# Tuning an antibody Fv against a ribonuclease P protein

A phenylalanine on a helix, next to a set of strands and a strongly basic loop, is the most distinctive residue of this site on the ribonuclease P protein component of Porphyromonas macacae.

Target sequence: MEPDKSPNTLTKAERLYLRDEIKDLFSNGKSFITYPLRVVYLLSDTPLQGVRCRIMVAVPKKRFKRAVKRNRIKRLIRESYRKNKHSWIAYLENNNKFAKVAFTMVGENLPDYKTIENAIKKTLYKIETQTLE

Starting Fv: VH: QVQLLESGGGLVQPGGSLRLSCAASGFDFDLVDMSWVRQAPGKGLEWVSGIIGGFGYTYYADSVKGRFTISRDNSKNTLYLQMNSLRAEDTAVYYCARTIPGEVRLGAFDYWGQGTLVTVSS VL: QSVLTQPPSASGTPGQRVTISCSGSSSNIGRNHVSWYQQLPGTAPKLLIYKNNKRPSGVPDRFSGSKSGTSASLAISGLQSEDEADYYCSAWDRSTSEAVFGGGTKLTVL

Co-folded model of the target and the binder:
Amino acid sequence: MEPDKSPNTLTKAERLYLRDEIKDLFSNGKSFITYPLRVVYLLSDTPLQGVRCRIMVAVPKKRFKRAVKRNRIKRLIRESYRKNKHSWIAYLENNNKFAKVAFTMVGENLPDYKTIENAIKKTLYKIETQTLE
Amino acid sequence: QVQLLESGGGLVQPGGSLRLSCAASGFDFDLVDMSWVRQAPGKGLEWVSGIIGGFGYTYYADSVKGRFTISRDNSKNTLYLQMNSLRAEDTAVYYCARTIPGEVRLGAFDYWGQGTLVTVSS
Amino acid sequence: QSVLTQPPSASGTPGQRVTISCSGSSSNIGRNHVSWYQQLPGTAPKLLIYKNNKRPSGVPDRFSGSKSGTSASLAISGLQSEDEADYYCSAWDRSTSEAVFGGGTKLTVL
Repeated sequence: MEPDKSPNTLTKAERLYLRDEIKDLFSNGKSFITYPLRVVYLLSDTPLQGVRCRIMVAVPKKRFKRAVKRNRIKRLIRESYRKNKHSWIAYLENNNKFAKVAFTMVGENLPDYKTIENAIKKTLYKIETQTLE
Repeated sequence: QVQLLESGGGLVQPGGSLRLSCAASGFDFDLVDMSWVRQAPGKGLEWVSGIIGGFGYTYYADSVKGRFTISRDNSKNTLYLQMNSLRAEDTAVYYCARTIPGEVRLGAFDYWGQGTLVTVSS
Repeated sequence: QSVLTQPPSASGTPGQRVTISCSGSSSNIGRNHVSWYQQLPGTAPKLLIYKNNKRPSGVPDRFSGSKSGTSASLAISGLQSEDEADYYCSAWDRSTSEAVFGGGTKLTVL
């Protein structure tokens, strides 16, 4: 599988899907809310192959019963991360850190892109500032 | 508001099976981390198992791995503990417990049920 | 043999301050938040302290928590007869991927 080197693409290597990595994230990660998202993240010194960060996204079926709506929300979250990841990846590189991040939609209403983008920006900022403390 | 009600306890022989249920109300059940915690008569608290909100990953104490299975049915707002290969040392009151939502993972149990007694005896 | 070590008992007189210790390791208290629970006879535990030193709504401010290194402490000031209960500390343990509890401390008000 050949990686896409465009700065705004989200490659397969940037997706969190390996069972041991997910187990580590939820066992050892930290949690907070940037409404309408719940975030679980783990910063570590353990390298990821070829990337600095892997993400995963969940949208609960109970609140969003139509697959079209769930898929739209997942796309908004992934697109917002993809477009706003540049300074976050630079932060990880400058600090020689690697990250795993899980986003869960906890909001009740179908969000627009701006709402999700603001939440993603706040999320990345909060993770960066918690690490500097 | 937040309520947790356990059921399904009882007397069972060693090697037997039992399924516990915990009916939850007053919060977004599928988004919140949940656990089972037990207390043997006259003894302290022991965490048994937990399940992560949203993603559903499960964790078990070593003493129950391979014998107990935690699960949940989000359409019924119900947490389950399937207990197989029961032993005398599994005798306890079993509590259903909720992790305070927010910045804490499994732990920080802000609401508890009243418990259901499981007795494993010949 | 609890993973977290608490004294099995503690006592004090009304109005005094009592502390209950909780000793763990780098894999639990050293890396993760501590919570404390009060258990009155015949009842389910009640959360007193979470995130090392925070009180949920309804818990009096005479209960306080602290953490230093791999140890934690619960302090009860202005001790009252109704504080007579069992007290448990708890933390997540990264090495075993379990929540762990202390063995409990029976507090007697003299």

All structures and binding effects here come from computation, not experiment. Binder residues carry HC (heavy chain) or LC (light chain) and are numbered sequentially along each chain, not by an antibody scheme. Unprefixed residues belong to the target. Each variant is compared with its parent, the best design so far.

## HC I52->F and HC Y57->W

This pair of mutations is predicted to reduce affinity relative to the starting design. Both add aromatic bulk to CDR-H2. Neither design settles into a reliable pose, so contacts cannot explain the difference.

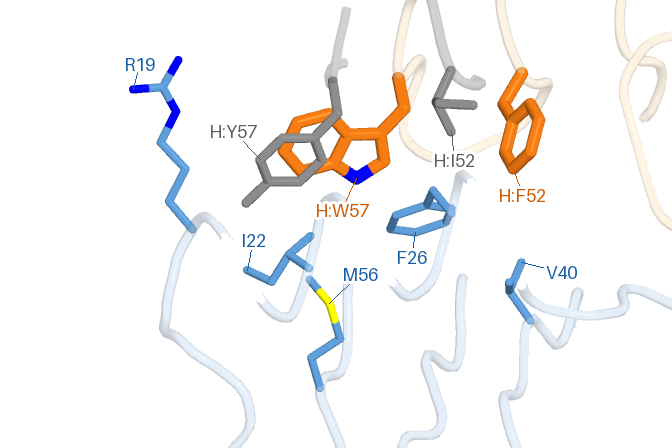
HC I52->F and HC Y57->W near target I22, F26 and M56, with old side chains gray, new ones orange and target residues blue. Here and below, any dashes link polar atoms that lie close in one sampled model; a bond that most other predictions lack is treated as absent in the text.

## HC D33->M and HC Y59->V

The computed verdict on these mutations is destabilizing for binding. CDR-H1 loses a negative charge and CDR-H2 an aromatic ring with its hydroxyl, while the Fv's placement remains uncertain.

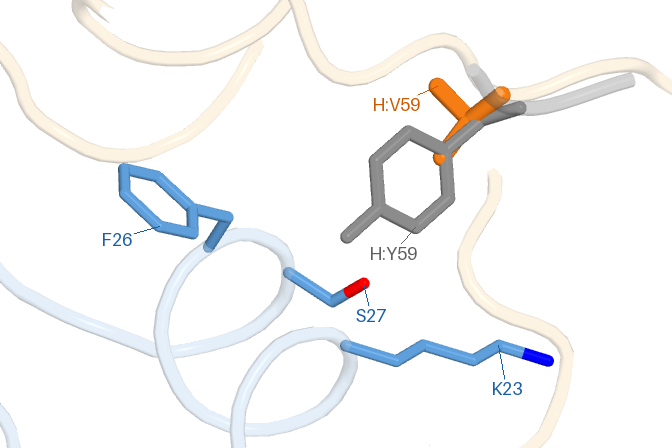
HC Y59->V beside target K23, F26 and S27.

## HC R105->K, LC R94->P and LC S97->L

In the modelled complex, this variant binds less favorably than the parent. Lysine keeps the charge in CDR-H3, while CDR-L3 gains a rigid proline and a greasy leucine. No dependable pose shows which matters.

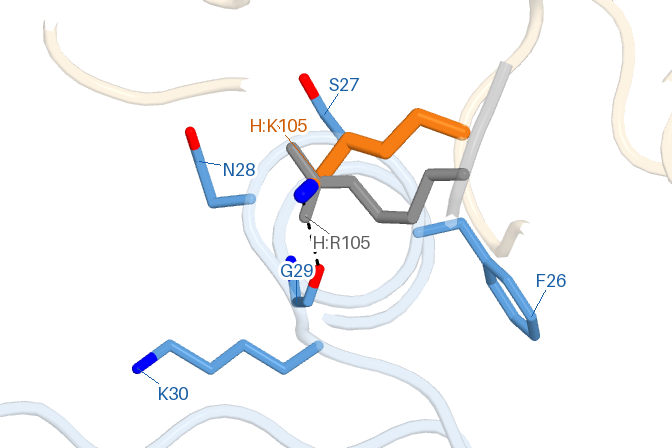
HC R105->K with the target stretch from F26 to K30.

## HC D33->L and HC G53->A

These mutations are expected to lower affinity. Leucine replaces the CDR-H1 carboxylate, and alanine restricts the CDR-H2 backbone. Both hydrophobic replacements of HC D33 have now fared worse, though each has a companion mutation and neither yields interpretable contacts.

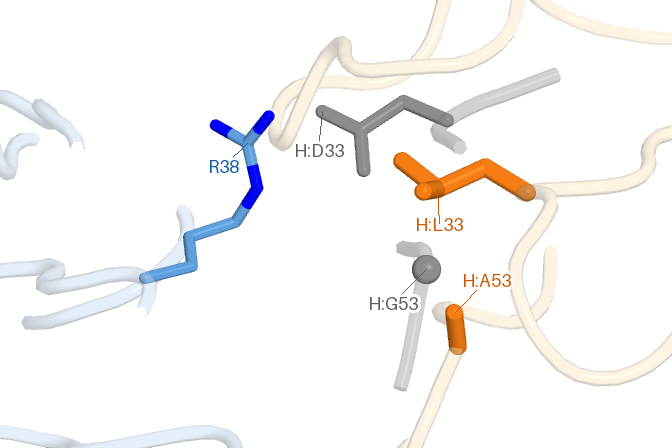
HC D33->L and HC G53->A with target R38.

## HC L31->P and HC R105->F

For this pair, the prediction is destabilized binding. Proline constrains CDR-H1, and phenylalanine gives up side-chain hydrogen bonding in CDR-H3. How the Fv sits is still unresolved.

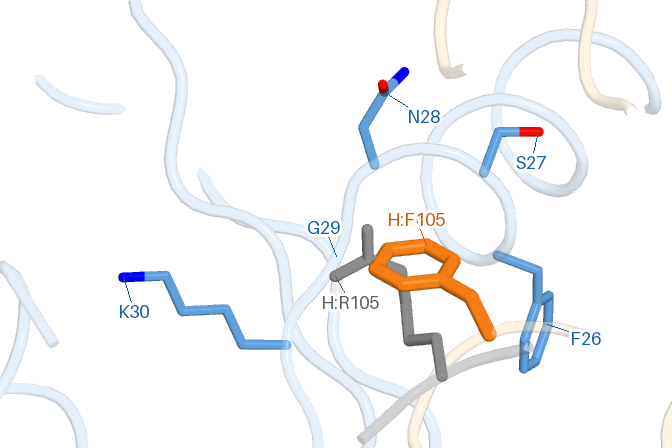
HC R105->F alongside target F26 through K30.

## HC F55->I and LC R94->H

This variant is computed to bind less favorably than the parent. A flat CDR-H2 ring becomes a smaller branched chain, and CDR-L3 largely loses a positive charge. The geometry is too uncertain to supply a reason.

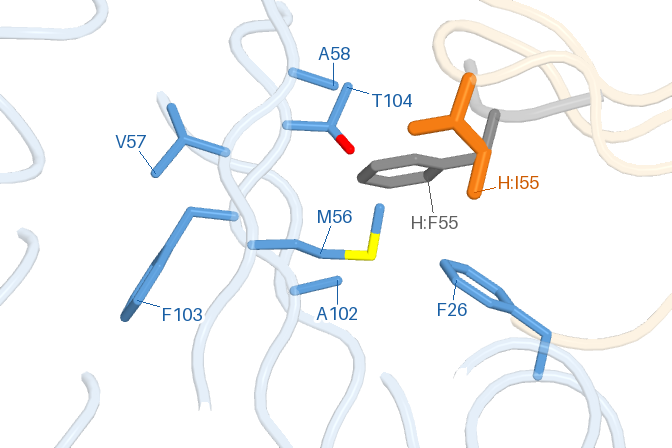
HC F55->I among target F26, M56, A58 and A102.

## HC G53->A and HC Y57->F

Together these mutations are predicted to reduce affinity. They merely add a methyl and remove a hydroxyl in CDR-H2, and no trustworthy pose accounts for the loss. The starting design remains the parent.

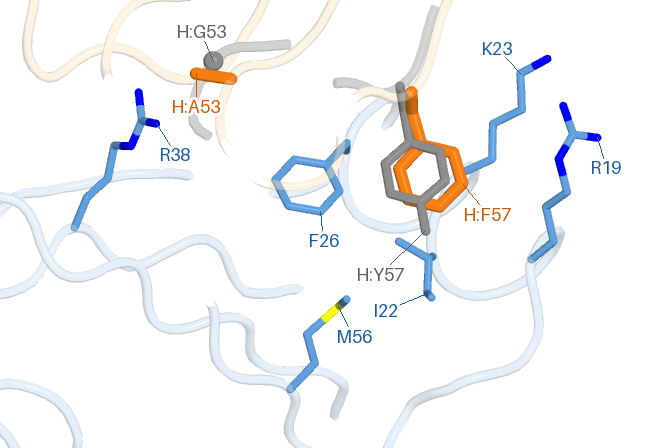
HC G53->A and HC Y57->F with target I22, F26 and R38.

## HC L31->W and HC R105->Q

The computed verdict on this pair is strongly stabilizing for binding, and a well-defined pose appears. In CDR-H1, HC W31 lies against R38 and V106, its broad indole suited to both an arginine and a hydrophobic neighbor. In CDR-H3, HC Q105 hydrogen-bonds to the backbone of G29 and S31 and rests against S31 and V40.

A neutral amide can both donate and accept hydrogen bonds, which may suit this spot better than arginine, lysine or phenylalanine. Neither mutation is tested alone, so the credit cannot be divided. Both carry forward.

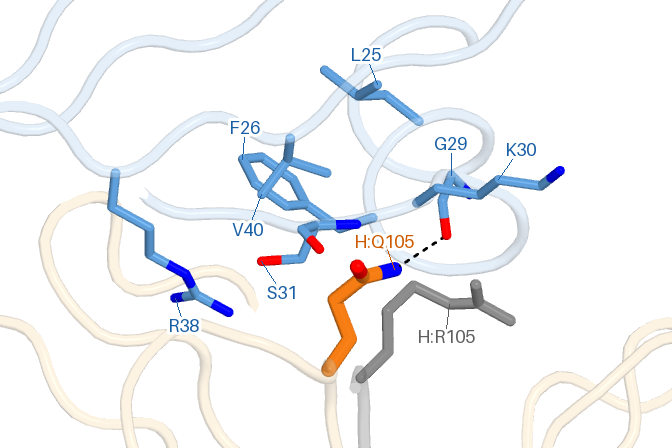
HC R105->Q with target G29, S31 and V40.

## HC F55->L and HC Y57->T

In the modelled complex, this variant binds far less favorably than its new parent, and the defined pose is lost. In the parent, HC F55 occupies a hydrophobic patch formed by F26, M56, V57, A58, A102 and F103, while HC Y57 covers I22 and F26. Shrinking both CDR-H2 side chains probably leaves this surface poorly filled.

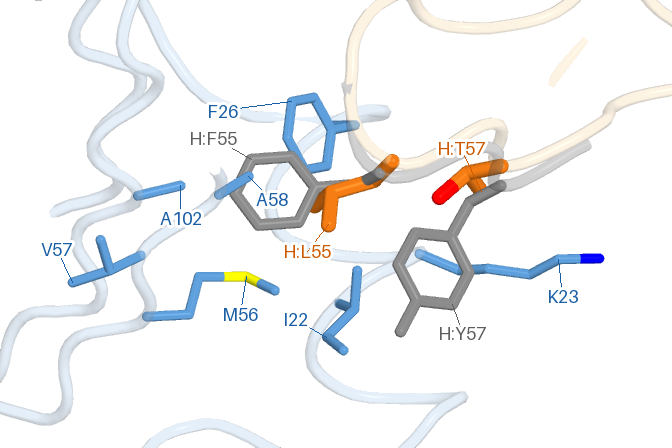
HC F55->L and HC Y57->T with target I22, F26, M56 and A58.

## HC D30->E and HC P101->V

These mutations are predicted to reduce affinity sharply, leaving no reliable pose. In the parent's CDR-H1, HC D30 sits against P60 and K62 and hydrogen-bonds to the K62 backbone, a fit that the longer glutamate may overshoot. HC P101 only grazes I33, but its ring could be holding CDR-H3 in shape. Either change might be responsible.

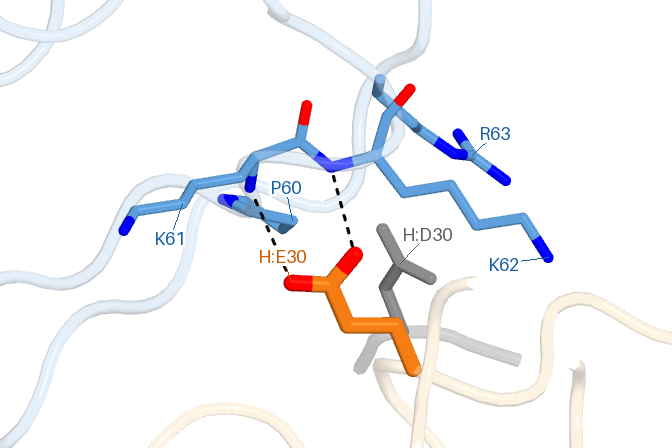
HC D30->E beside the target loop from P60 to R63.

## HC F55->H and HC G102->F

The prediction for this pair is strongly destabilized binding. HC H55 keeps most of the phenylalanine's contacts and adds a hydrogen bond to T104. In CDR-H3, HC F102 retains the backbone hydrogen bond to S31 and reaches I33.

Elsewhere, however, HC Y59 leaves K23, HC V104 loses its backbone hydrogen bond to R38, and LC W92 loses its hydrogen bond to S27. A polar ring may suit the hydrophobic patch poorly, or the new bulk may shift the Fv. Local gains need weighing against the whole interface.

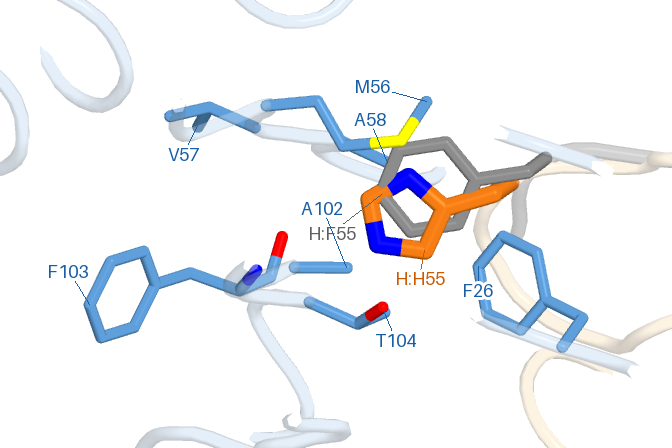
HC F55->H with target F26, M56, A102 and T104.

## HC Y57->V, LC T96->L and LC A99->G

This variant is modelled to bind more favorably than the parent. HC V57 keeps the tyrosine's contacts with I22 and F26 and adds K23, although HC F55 slips away from F103. A compact hydrophobic side chain seems sufficient against this helix.

Neither CDR-L3 position touches the target consistently, before or after, but indirect effects cannot be excluded. All three mutations carry forward.

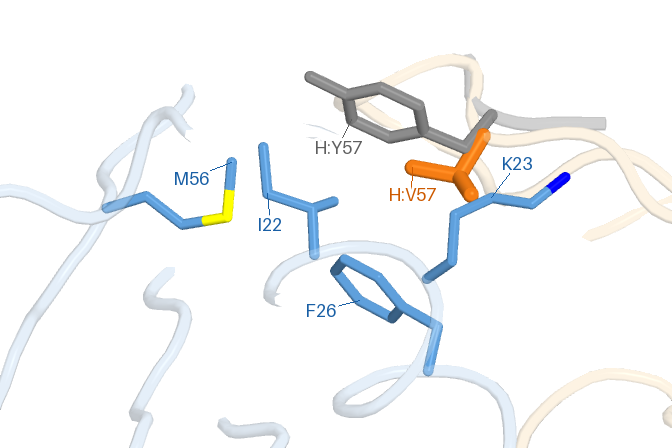
HC Y57->V with target I22, K23 and F26.

## HC T58->P and LC K54->E

Compared with the parent, this pair is expected to reduce affinity. The backbone hydrogen bond from HC T58 in CDR-H2 to K23 survives the proline, and the CDR-L2 position has no lasting target contact with either charge. The contacts leave this loss unexplained.

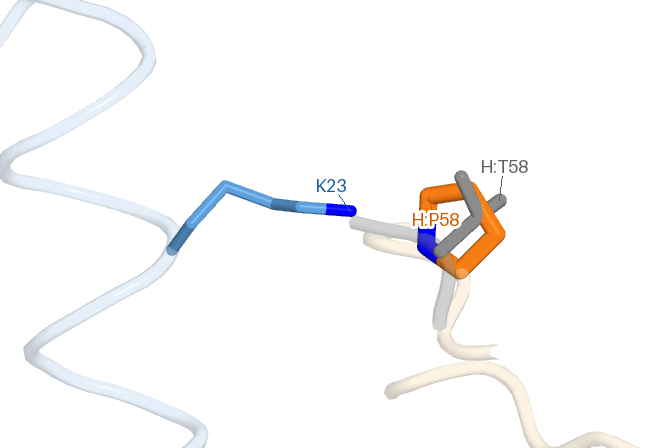
HC T58->P next to target K23.

## HC G54->A, HC F55->T and HC G102->S

The computed verdict on this trio is strongly destabilizing for binding. HC T55 still meets F26 and M56 but no longer reaches V57, A58 or A102. HC A54 only brushes A58 and T104, and HC S102 trades the backbone hydrogen bond to S31 for glancing contacts. HC D30 also loses P60, HC V57 loses F26, and HC Q105 loses its bond to the F26 backbone.

An underfilled hydrophobic patch is a plausible cause. Every variant replacing HC F55 fares worse, though always alongside other mutations.

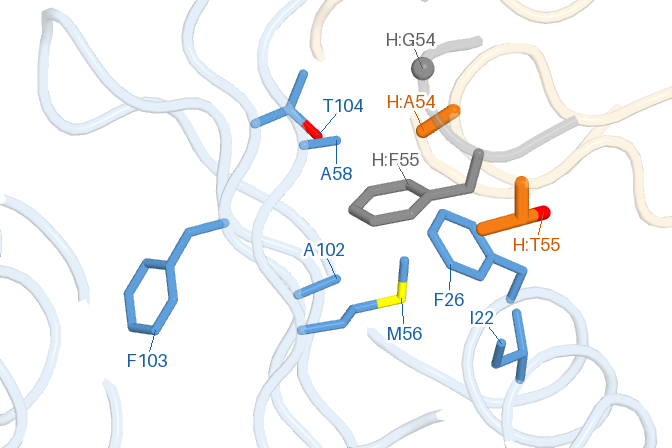
HC G54->A and HC F55->T with target F26, M56, A58 and T104.

## HC G54->V and LC H33->Y

In the modelled complex, this variant binds more favorably than the parent. Where glycine hardly reaches A58, HC V54 nestles against A58, P60 and T104, apparently filling spare room beside CDR-H2. In CDR-L1, the histidine has no steady partner, whereas the longer LC Y33 contacts E133 and hydrogen-bonds to it.

HC Q105 also gains packing against F26 and V40 and a hydrogen bond to S31, while HC G102 loses its own bond to S31. Either mutation could drive the improvement, and both carry forward.

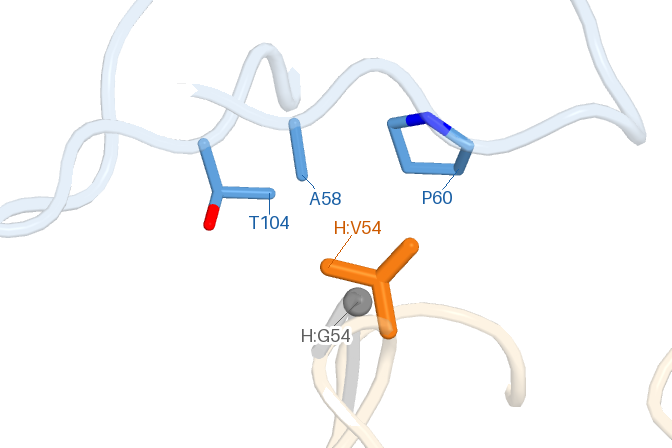
HC G54->V with target A58, P60 and T104.

## HC V104->A and LC S97->L

These mutations are predicted to reduce affinity greatly. HC V104 makes a backbone hydrogen bond to R38, whereas HC A104 lies against K30 and S31 instead. HC G102 regains its bond to S31, but HC Q105 loses one there, along with its hold on F26.

Alanine has the same backbone groups as valine, so the valine side chain probably helps position CDR-H3. In CDR-L3, serine and leucine alike only skim S27.

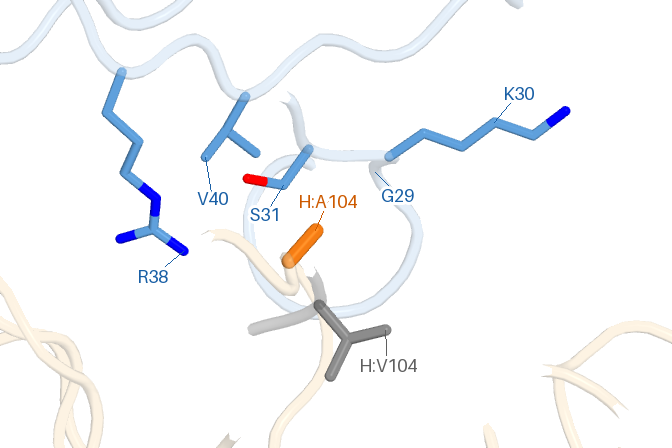
HC V104->A with target K30, S31 and R38.

## HC D33->I and LC Y33->F

The prediction for this pair is strongly destabilized binding, with no dependable pose. Isoleucine cannot form the salt bridge that HC D33 makes with R38, and phenylalanine lacks the hydroxyl that LC Y33 offers E133. The earlier methionine and leucine variants are consistent with a need for the aspartate, but the two losses cannot be separated here.

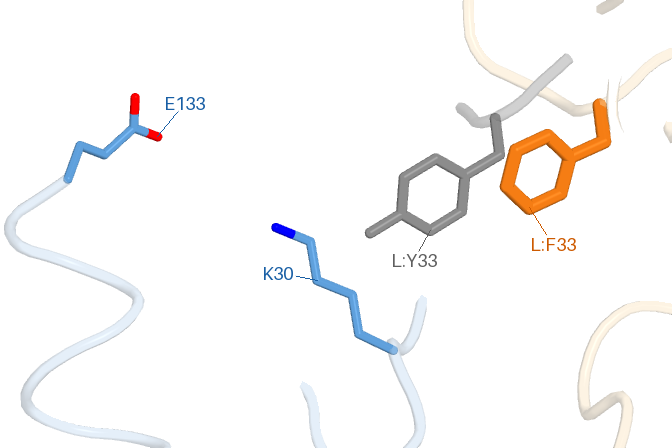
LC Y33->F with target K30 and E133.

## What this target wants from a binder

The best design combines HC L31->W, HC G54->V, HC Y57->V, HC R105->Q, LC H33->Y, LC T96->L and LC A99->G. It is predicted to bind far better than the start, in a well-defined pose.

Final Fv: VH: QVQLLESGGGLVQPGGSLRLSCAASGFDFDWVDMSWVRQAPGKGLEWVSGIIGVFGVTYYADSVKGRFTISRDNSKNTLYLQMNSLRAEDTAVYYCARTIPGEVQLGAFDYWGQGTLVTVSS VL: QSVLTQPPSASGTPGQRVTISCSGSSSNIGRNYVSWYQQLPGTAPKLLIYKNNKRPSGVPDRFSGSKSGTSASLAISGLQSEDEADYYCSAWDRSLSEGVFGGGTKLTVL

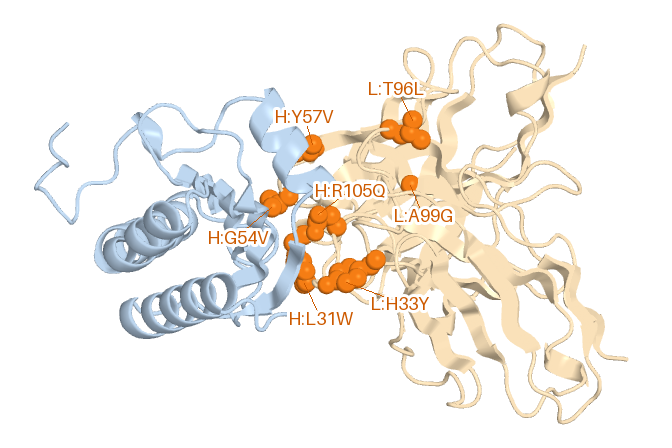
The final complex, with the target pale blue, the binder pale orange and side chains that differ from the start as orange spheres.

The predictions favor a hydrophobic center built from CDR-H2. Phenylalanine at HC 55 spans F26 and the neighboring strands, flanked by compact valines at HC 54 and HC 57, while HC I52 and HC Y59 also cover F26.

Around it, they favor acids facing the target's basic residues: HC D28 with R63, HC D30 with K62, and HC D33 with R38, which also meets the large ring of HC W31. Hydrogen bonds complete the interface, notably from the neutral amide of HC Q105, the backbone of HC V104, and LC Y33, LC W92 and LC R94, these last three reaching E133, S27 and N28 respectively.

The predictions disfavor a smaller or more polar residue at HC 55, hydrophobic replacements for HC D33, and changes to HC P101, HC G102 or HC V104 that may reshape CDR-H3. Because every variant combines mutations, each single-position preference remains an inference.